# Redesigning a nanobody against dynein light chain

Target, eukaryotic dynein light chain: MSKHHEFNINADMTKEMQEEARNLVIQAFETESLENGVASFVKREFQKKYKGIWHCVVGKNFGSFVTHEMKGYIYMTWGPLSILLWKTVT

Starting nanobody, numbered sequentially rather than by an antibody scheme: EVQLVESGGGVVQPGGSLRLSCAASGFTGRVLRSYWYRQAAGIERELIASISGSGKTAYVDSVKGRFTISRDNSENTMYLQMNSLRAEDTGLYYCAKLIVYFDDDGIPEPSTDYWGQGTLVTVSS

Backbone model:
């Protein structure tokens, strides 16, 4: 019941990619001091592992609406921060 | 059960110093980041300082140079050294931690933050 919270289902991304995104976010939070550092780390590492051009936004409270490639979108919350990661052609 | 207990608050005069402590217990996950927040009456909680797992720190401009966040990993305790206190620093100070748990297969579960009950700091002449 509670395991299907809307917080974690806002993704168009395979299960394996979601796990990798979470692992990269954990690494970023352990090593980066600033929100843009977290965003930069996640974007770069994800782009190394997967095809396409990826983008990442990290912040406390933001609205977003992006066009993304199929299997290339995830929105996550991590304590006080939200993380949006999405894929584009360019 | 995760418990965060703040201590070290009190009444001080402007220009004074206090050292807040946050003792954490009751968790088996990994602490990714730790935070200090403060809340003045009638205002939303404000993040004022953070420290990452690797020890990198960040501060809001209003406390930079006056407050120092640190931790003692051997005692699972975090600190906030507050110097040059001002009246606007009056408020309830909370520690918070971002903790991640891993399942039996090593897959990280969704994380959440945990909060203490707060310790009161009053700066008045």

All structures and shifts in binding described here are computed predictions, not measurements.

## Candidate 1: L to W at position 32

Problem: Binder L32, in CDR1, rests against target I26, F29, E30 and W78. If we swap in W, does the binder hold on any differently?

Solution: Yes, it is predicted to lose hold, so the starting design remains the parent. No reliable pose emerges, but W may be too bulky for this mostly hydrophobic patch.

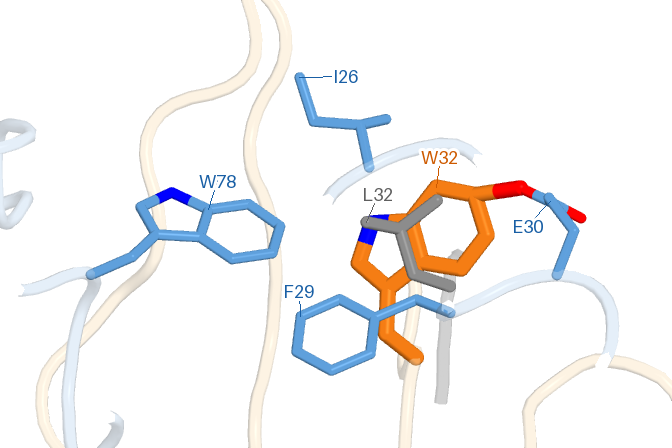
L to W at position 32, with the old side chain gray, the new one orange, and target I26, F29, E30 and W78 blue. In every panel, a dashed line is a polar contact in that particular model; the description keeps to bonds found in a majority of the models.

## Candidate 2: S to A at position 52, E to V at position 109

Problem: Binder S52, in CDR2, hydrogen-bonds to the backbone of target E30, while binder E109, in CDR3, has no lasting contact. With A and V there, is affinity likely to rise or fall?

Solution: Predicted affinity rises, and this candidate becomes the parent. A52 grazes target F29 through S33, and V109 lies against target H4, H5 and E6. Removing a negative charge near E6 may help, but this comparison cannot separate the two changes.

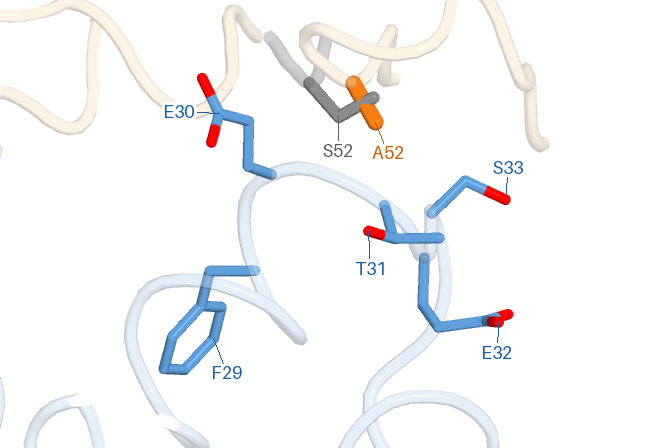
S to A at position 52, beside target F29 through S33.

## Candidate 3: S to H at position 54, Y to H at position 101

Problem: Binder S54, in CDR2, hydrogen-bonds to the target backbone at E30 and T31, and binder Y101, in CDR3, leans on target H4. How does H at both positions affect recognition?

Solution: Predicted recognition suffers, and the parent stays. The pose is uncertain, and either change could be responsible.

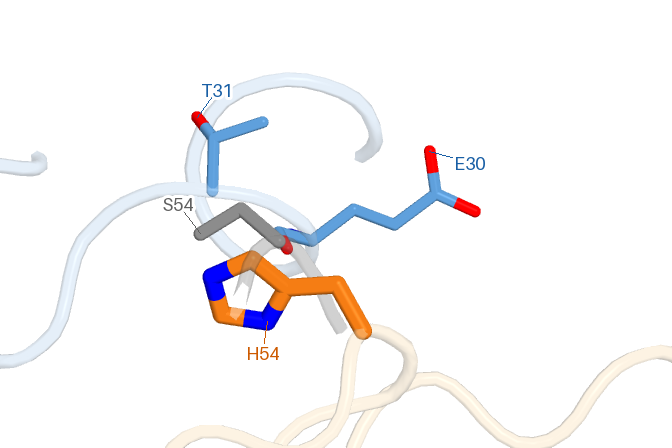
S to H at position 54, near target E30 and T31.

## Candidate 4: S to N at position 54, T to N at position 57

Problem: In CDR2, binder S54 bonds to target E30 and T31, and the backbone of binder T57 bonds to target S33. Does swapping in N at both sites alter the hold?

Solution: Yes, the modelled hold weakens, and neither change is kept. N might crowd these close backbone contacts, though there is no trustworthy pose to check.

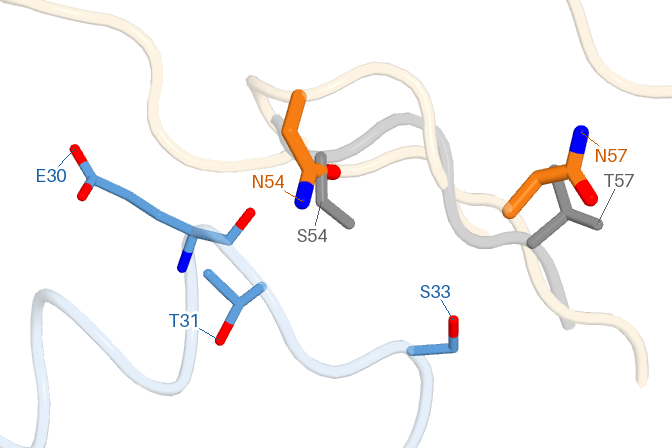
S to N at position 54 and T to N at position 57, with target E30, T31 and S33.

## Candidate 5: A to H at position 52, P to F at position 110

Problem: Binder A52 skims target F29 through S33, and binder P110, in CDR3, sits against target F7 and W78. Are H and F likely to gain or lose affinity?

Solution: A large loss is predicted, so the parent stands. The binder cannot be placed with confidence. Both changes add bulk, and either might disrupt the fit.

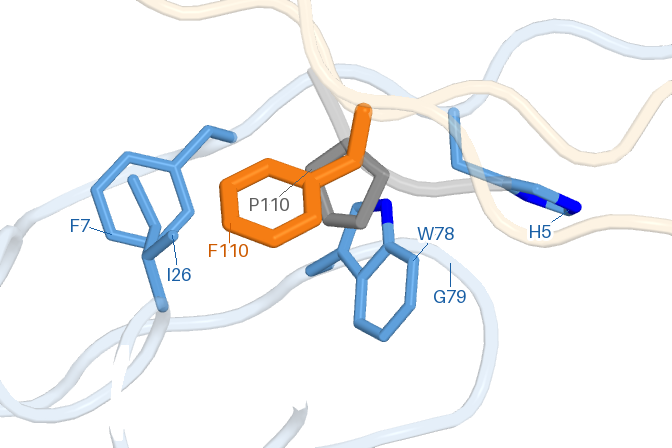
P to F at position 110, among target H5, F7, I26, W78 and G79.

## Candidate 6: A to L at position 58

Problem: Binder A58, in CDR2, touches L34 in a target loop. What does the longer L do for recognition?

Solution: Recognition is expected to suffer, and A58 stays. Pairing two leucines sounds attractive, but there may be too little room, an inference made without a dependable pose.

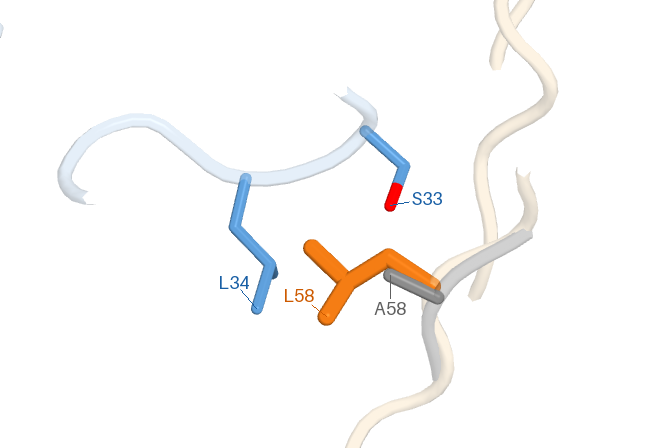
A to L at position 58, with the variant laid onto the parent's pose beside target S33 and L34.

## Candidate 7: R to Q at position 33

Problem: Binder R33, in CDR1, hydrogen-bonds to the target backbone at F29, E32 and L34, and rests on F29 and S33. With Q, does the binder hold on any differently?

Solution: Not really; the predicted hold is about the same, and the parent is retained. Q33 still touches target F29 and bonds to the F29 and E32 backbone, suggesting that a neutral amide can do much of the job.

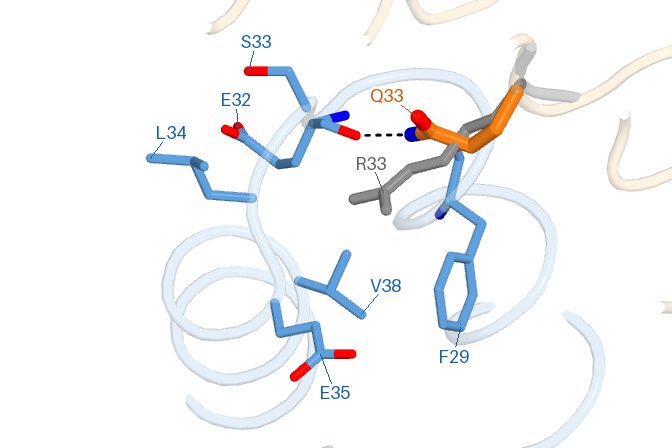
R to Q at position 33, with target F29 and E32 through E35.

## Candidate 8: A to S at position 52

Problem: Binder A52 lightly brushes target F29 through S33. If S returns while binder V109 stays, is affinity likely to rise or fall?

Solution: It is predicted to fall, so A52 is kept. This isolates a benefit of A over S in this parent. The pose is unresolved, but burying a hydroxyl here may cost more than its hydrogen bond repays.

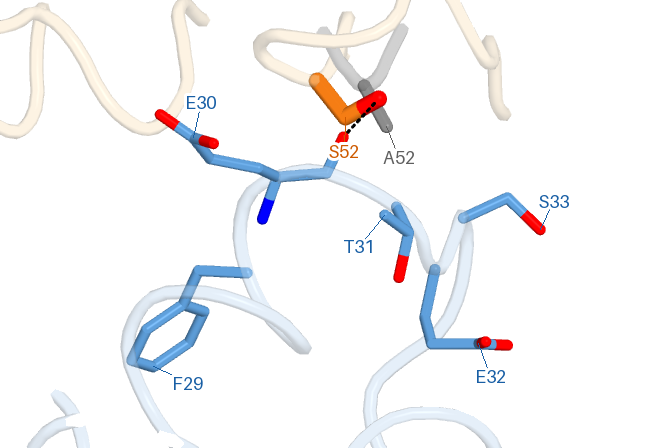
A to S at position 52, beside target F29 through S33.

## Candidate 9: S to T at position 54

Problem: Binder S54 nestles against target T31 and bonds to the E30 and T31 backbone. How does T, which keeps a hydroxyl, affect recognition?

Solution: Computed recognition suffers, and the change is dropped. No clear pose shows why, but the added methyl branch may fit poorly against the target helix.

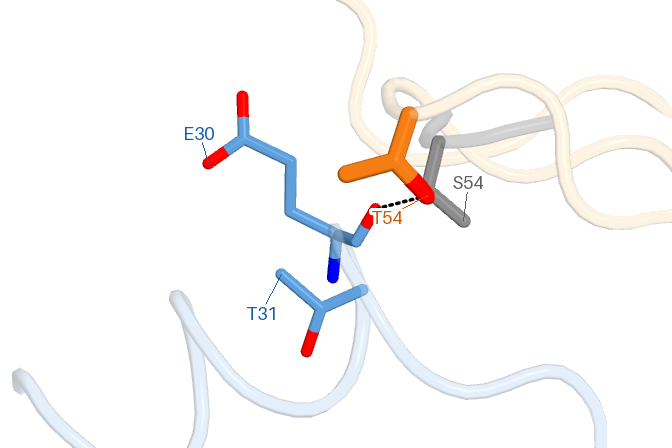
S to T at position 54, near target E30 and T31.

## Candidate 10: S to H at position 54

Problem: Binder S54 hydrogen-bonds to target E30 and T31. If we swap in H alone, leaving binder Y101 intact, does the hold differ?

Solution: Yes, the binder is predicted to lose hold, and S54 stays. The placement is again uncertain. H, T and N are all larger than S, so limited space is a plausible shared explanation.

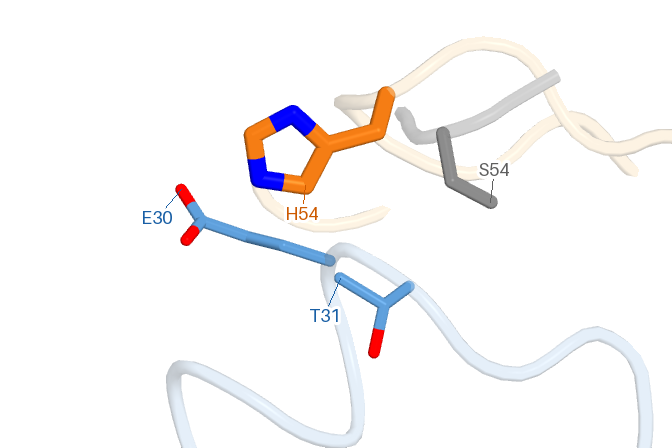
S to H at position 54, beside target E30 and T31.

## Candidate 11: L to F at position 98

Problem: Binder L98, in CDR3, contacts target F29. Is an aromatic F likely to gain or lose affinity?

Solution: Likely neither; predicted affinity holds, and the parent is unchanged. F98 meets target H5 and W78 instead of F29, and binder L32 picks up contact with W78. One set of contacts seems to replace another of similar worth.

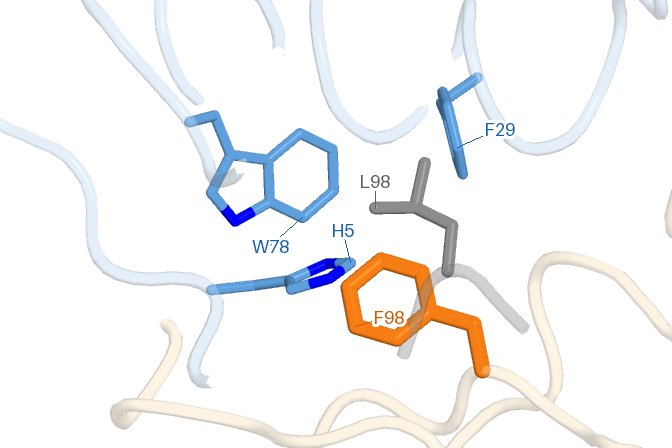
L to F at position 98, with target H5, F29 and W78.

## Candidate 12: P to L at position 110

Problem: Binder P110 lies against target F7 and W78. What effect does L have on recognition?

Solution: Predicted recognition improves greatly, making this the new parent. L110 keeps contact with target W78 and forms a backbone-to-backbone hydrogen bond with target H5. Binder L32 and V100 also reach W78, and binder Y101 bonds to target H4. Unlike P, L has a backbone NH and is less constrained, which may let CDR3 pair with the target's N-terminal segment while keeping a hydrophobic contact.

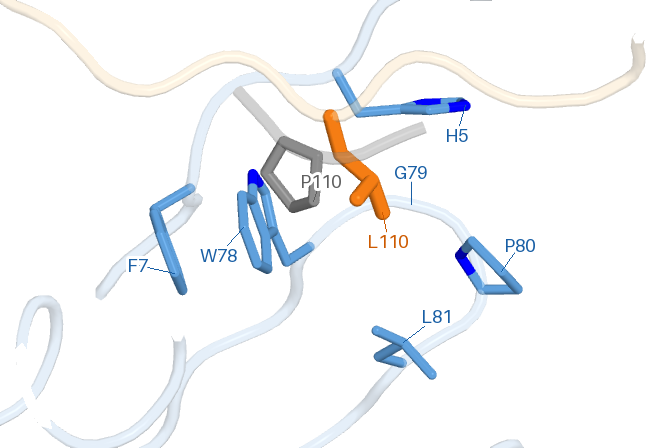
P to L at position 110, among target H5, F7 and W78 through L81.

## Candidate 13: A to N at position 52, T to L at position 112

Problem: Binder A52 grazes target F29 through S33. Binder T112, in CDR3, pairs backbones with target K3 and hydrogen-bonds to target H5. With N and L swapped in, does the hold differ?

Solution: Yes, the modelled hold is far weaker, and both changes are discarded. N may crowd position 52, and L lacks the hydroxyl of T112, but with two changes and no settled pose the cause stays open.

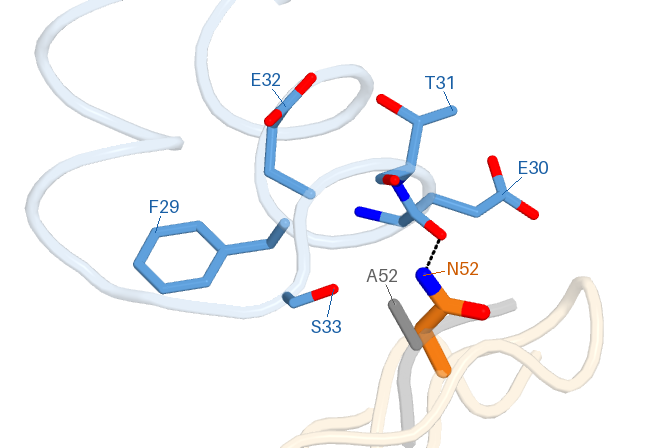
A to N at position 52, beside target F29 through S33.

## Candidate 14: L to Q at position 110

Problem: Binder L110 pairs backbones with target H5 and presses on target W78. Is the polar Q likely to gain or lose affinity?

Solution: A steep loss is predicted, so L110 stays. Q110 bonds to target H4, while binder S111 takes over the H5 and W78 contacts. The loop appears to slip by a residue, perhaps because an amide suits the hydrophobic site poorly.

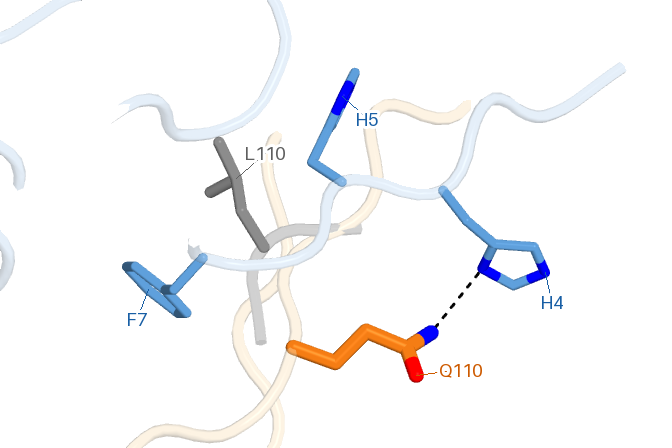
L to Q at position 110, with the parent laid onto the new pose near target H4, H5 and F7.

## Candidate 15: R to Q at position 33

Problem: In the current parent, binder R33 bonds to the backbone of target F29 and E32, touches F29 and S33, and forms a salt bridge with target E35. How does Q affect recognition here?

Solution: Predicted recognition improves, and this candidate becomes the parent. Q33 keeps the backbone bonds but gives up the other contacts. Elsewhere, binder E1 bonds to target H4 and binder K56 meets target S33. These contacts do not clearly explain the gain. The same change is about neutral in candidate 7, so its value seems to depend on the rest of the binder.

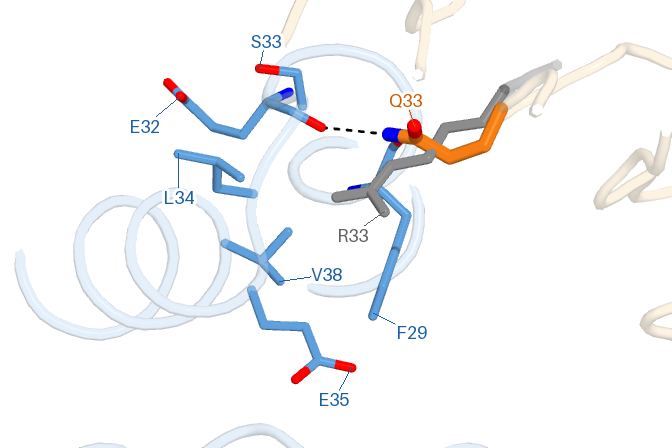
R to Q at position 33, with target F29 and E32 through E35.

## Candidate 16: L to G at position 32, I to L at position 107

Problem: Binder L32 sits against target F29, E30 and W78, and binder I107, in CDR3, touches target E6. If we swap in G and L, does the binder hold on any differently?

Solution: Yes, its predicted hold drops sharply, and the parent stands. Neither new residue keeps a stable target contact. G may leave a hydrophobic gap and loosen CDR1, although L107 could share the blame.

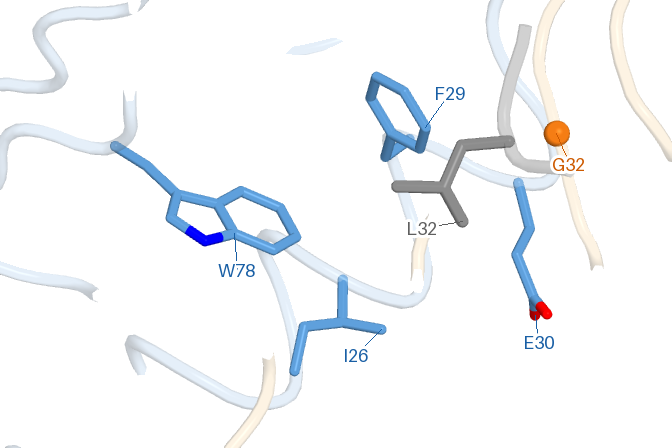
L to G at position 32, with target I26, F29, E30 and W78.

## Candidate 17: A to V at position 58

Problem: Binder A58 rests on target S33 and L34. Is V likely to gain or lose affinity?

Solution: It is expected to lose affinity, so A58 remains. V58 touches the same residues, but nearby contacts rearrange, and binder S50 loses its bond to the target S33 backbone. As with L, extra bulk may nudge CDR2 out of place.

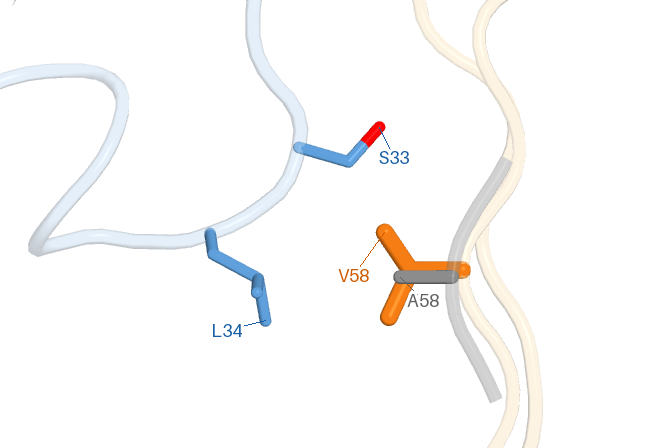
A to V at position 58, beside target S33 and L34.

## Candidate 18: K to T at position 56

Problem: Binder K56, in CDR2, lies along target E32 and S33 and forms a salt bridge with E32. What does T do to recognition?

Solution: Modelled recognition suffers, and K56 is kept. T56 hydrogen-bonds to target T31 and S33, but the salt bridge disappears, as do the bonds from binder S50 and T57 to S33. The reach and charge of K probably suit this acidic loop better.

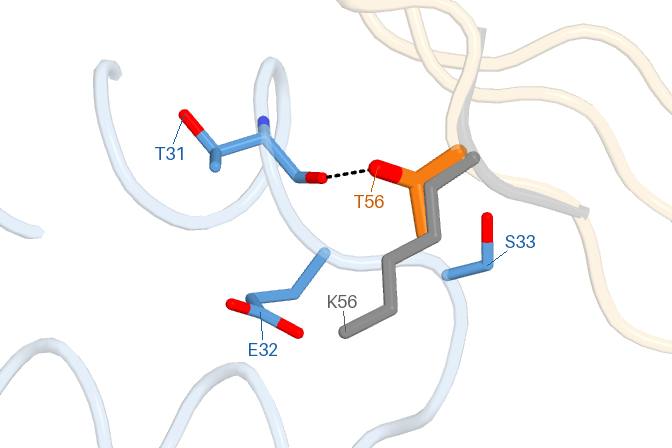
K to T at position 56, with target T31, E32 and S33.

## Candidate 19: L to Y at position 110

Problem: Binder L110 pairs backbones with target H5 and fits against the target's strand residues W78 and L81. If we swap in Y, does the hold differ?

Solution: Yes, a much weaker hold is predicted, and the change is rejected. The binder shifts, leaving Y110 against target H4 without the contacts L made, and binder V100 moves from target W78 to I26. The large, polar-tipped ring probably cannot fit where L does.

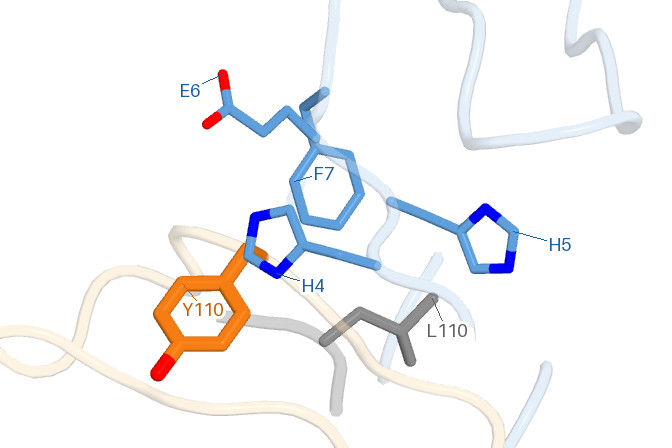
L to Y at position 110, with the parent laid onto the new pose near target H4 through F7.

## What the predictions favor

The best design is candidate 15, predicted to bind far better than the start. It carries R to Q at position 33, S to A at position 52, E to V at position 109 and P to L at position 110.

Final nanobody: EVQLVESGGGVVQPGGSLRLSCAASGFTGRVLQSYWYRQAAGIERELIASIAGSGKTAYVDSVKGRFTISRDNSENTMYLQMNSLRAEDTGLYYCAKLIVYFDDDGIPVLSTDYWGQGTLVTVSS

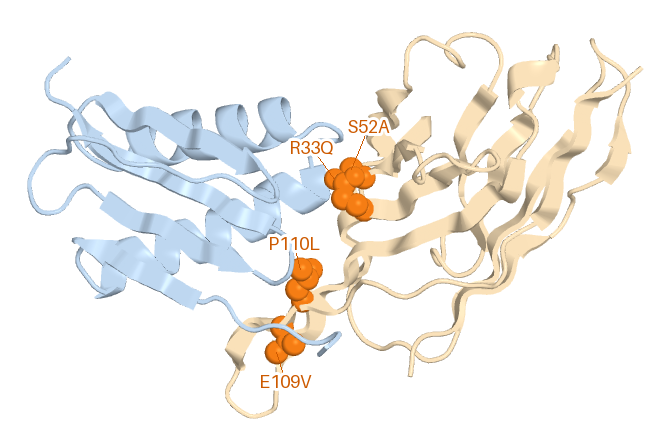
The whole final complex, with the target pale blue, the binder pale orange, and side chains that differ from the start as orange spheres.

The final interface is modelled with confidence, and the predictions favor medium-sized aliphatic side chains around target W78. Binder L110 is the clearest case, covering target W78 and L81 while its backbone pairs with H5; P, Q and Y all fare far worse. Binder L32 spans target W78 and the helix at F29 and E30. W is disfavored there, as is G in the paired change that includes it.

Along the target's N-terminal segment, the favored design pairs the backbone of binder T112 with K3 and sets binder Y101 and V109 against H4. None of these binder positions is varied alone, so their individual preferences remain uncertain.

Against target E30 through L34, the predictions favor small CDR2 residues, namely A52, S54 and A58, with a long, positive K56 reaching target E32. At binder position 33, a neutral Q that bonds to the target backbone does at least as well as R. The changes to avoid are added bulk at those small CDR2 sites, a short neutral residue at position 56, and a polar or bulky aromatic replacement for L110.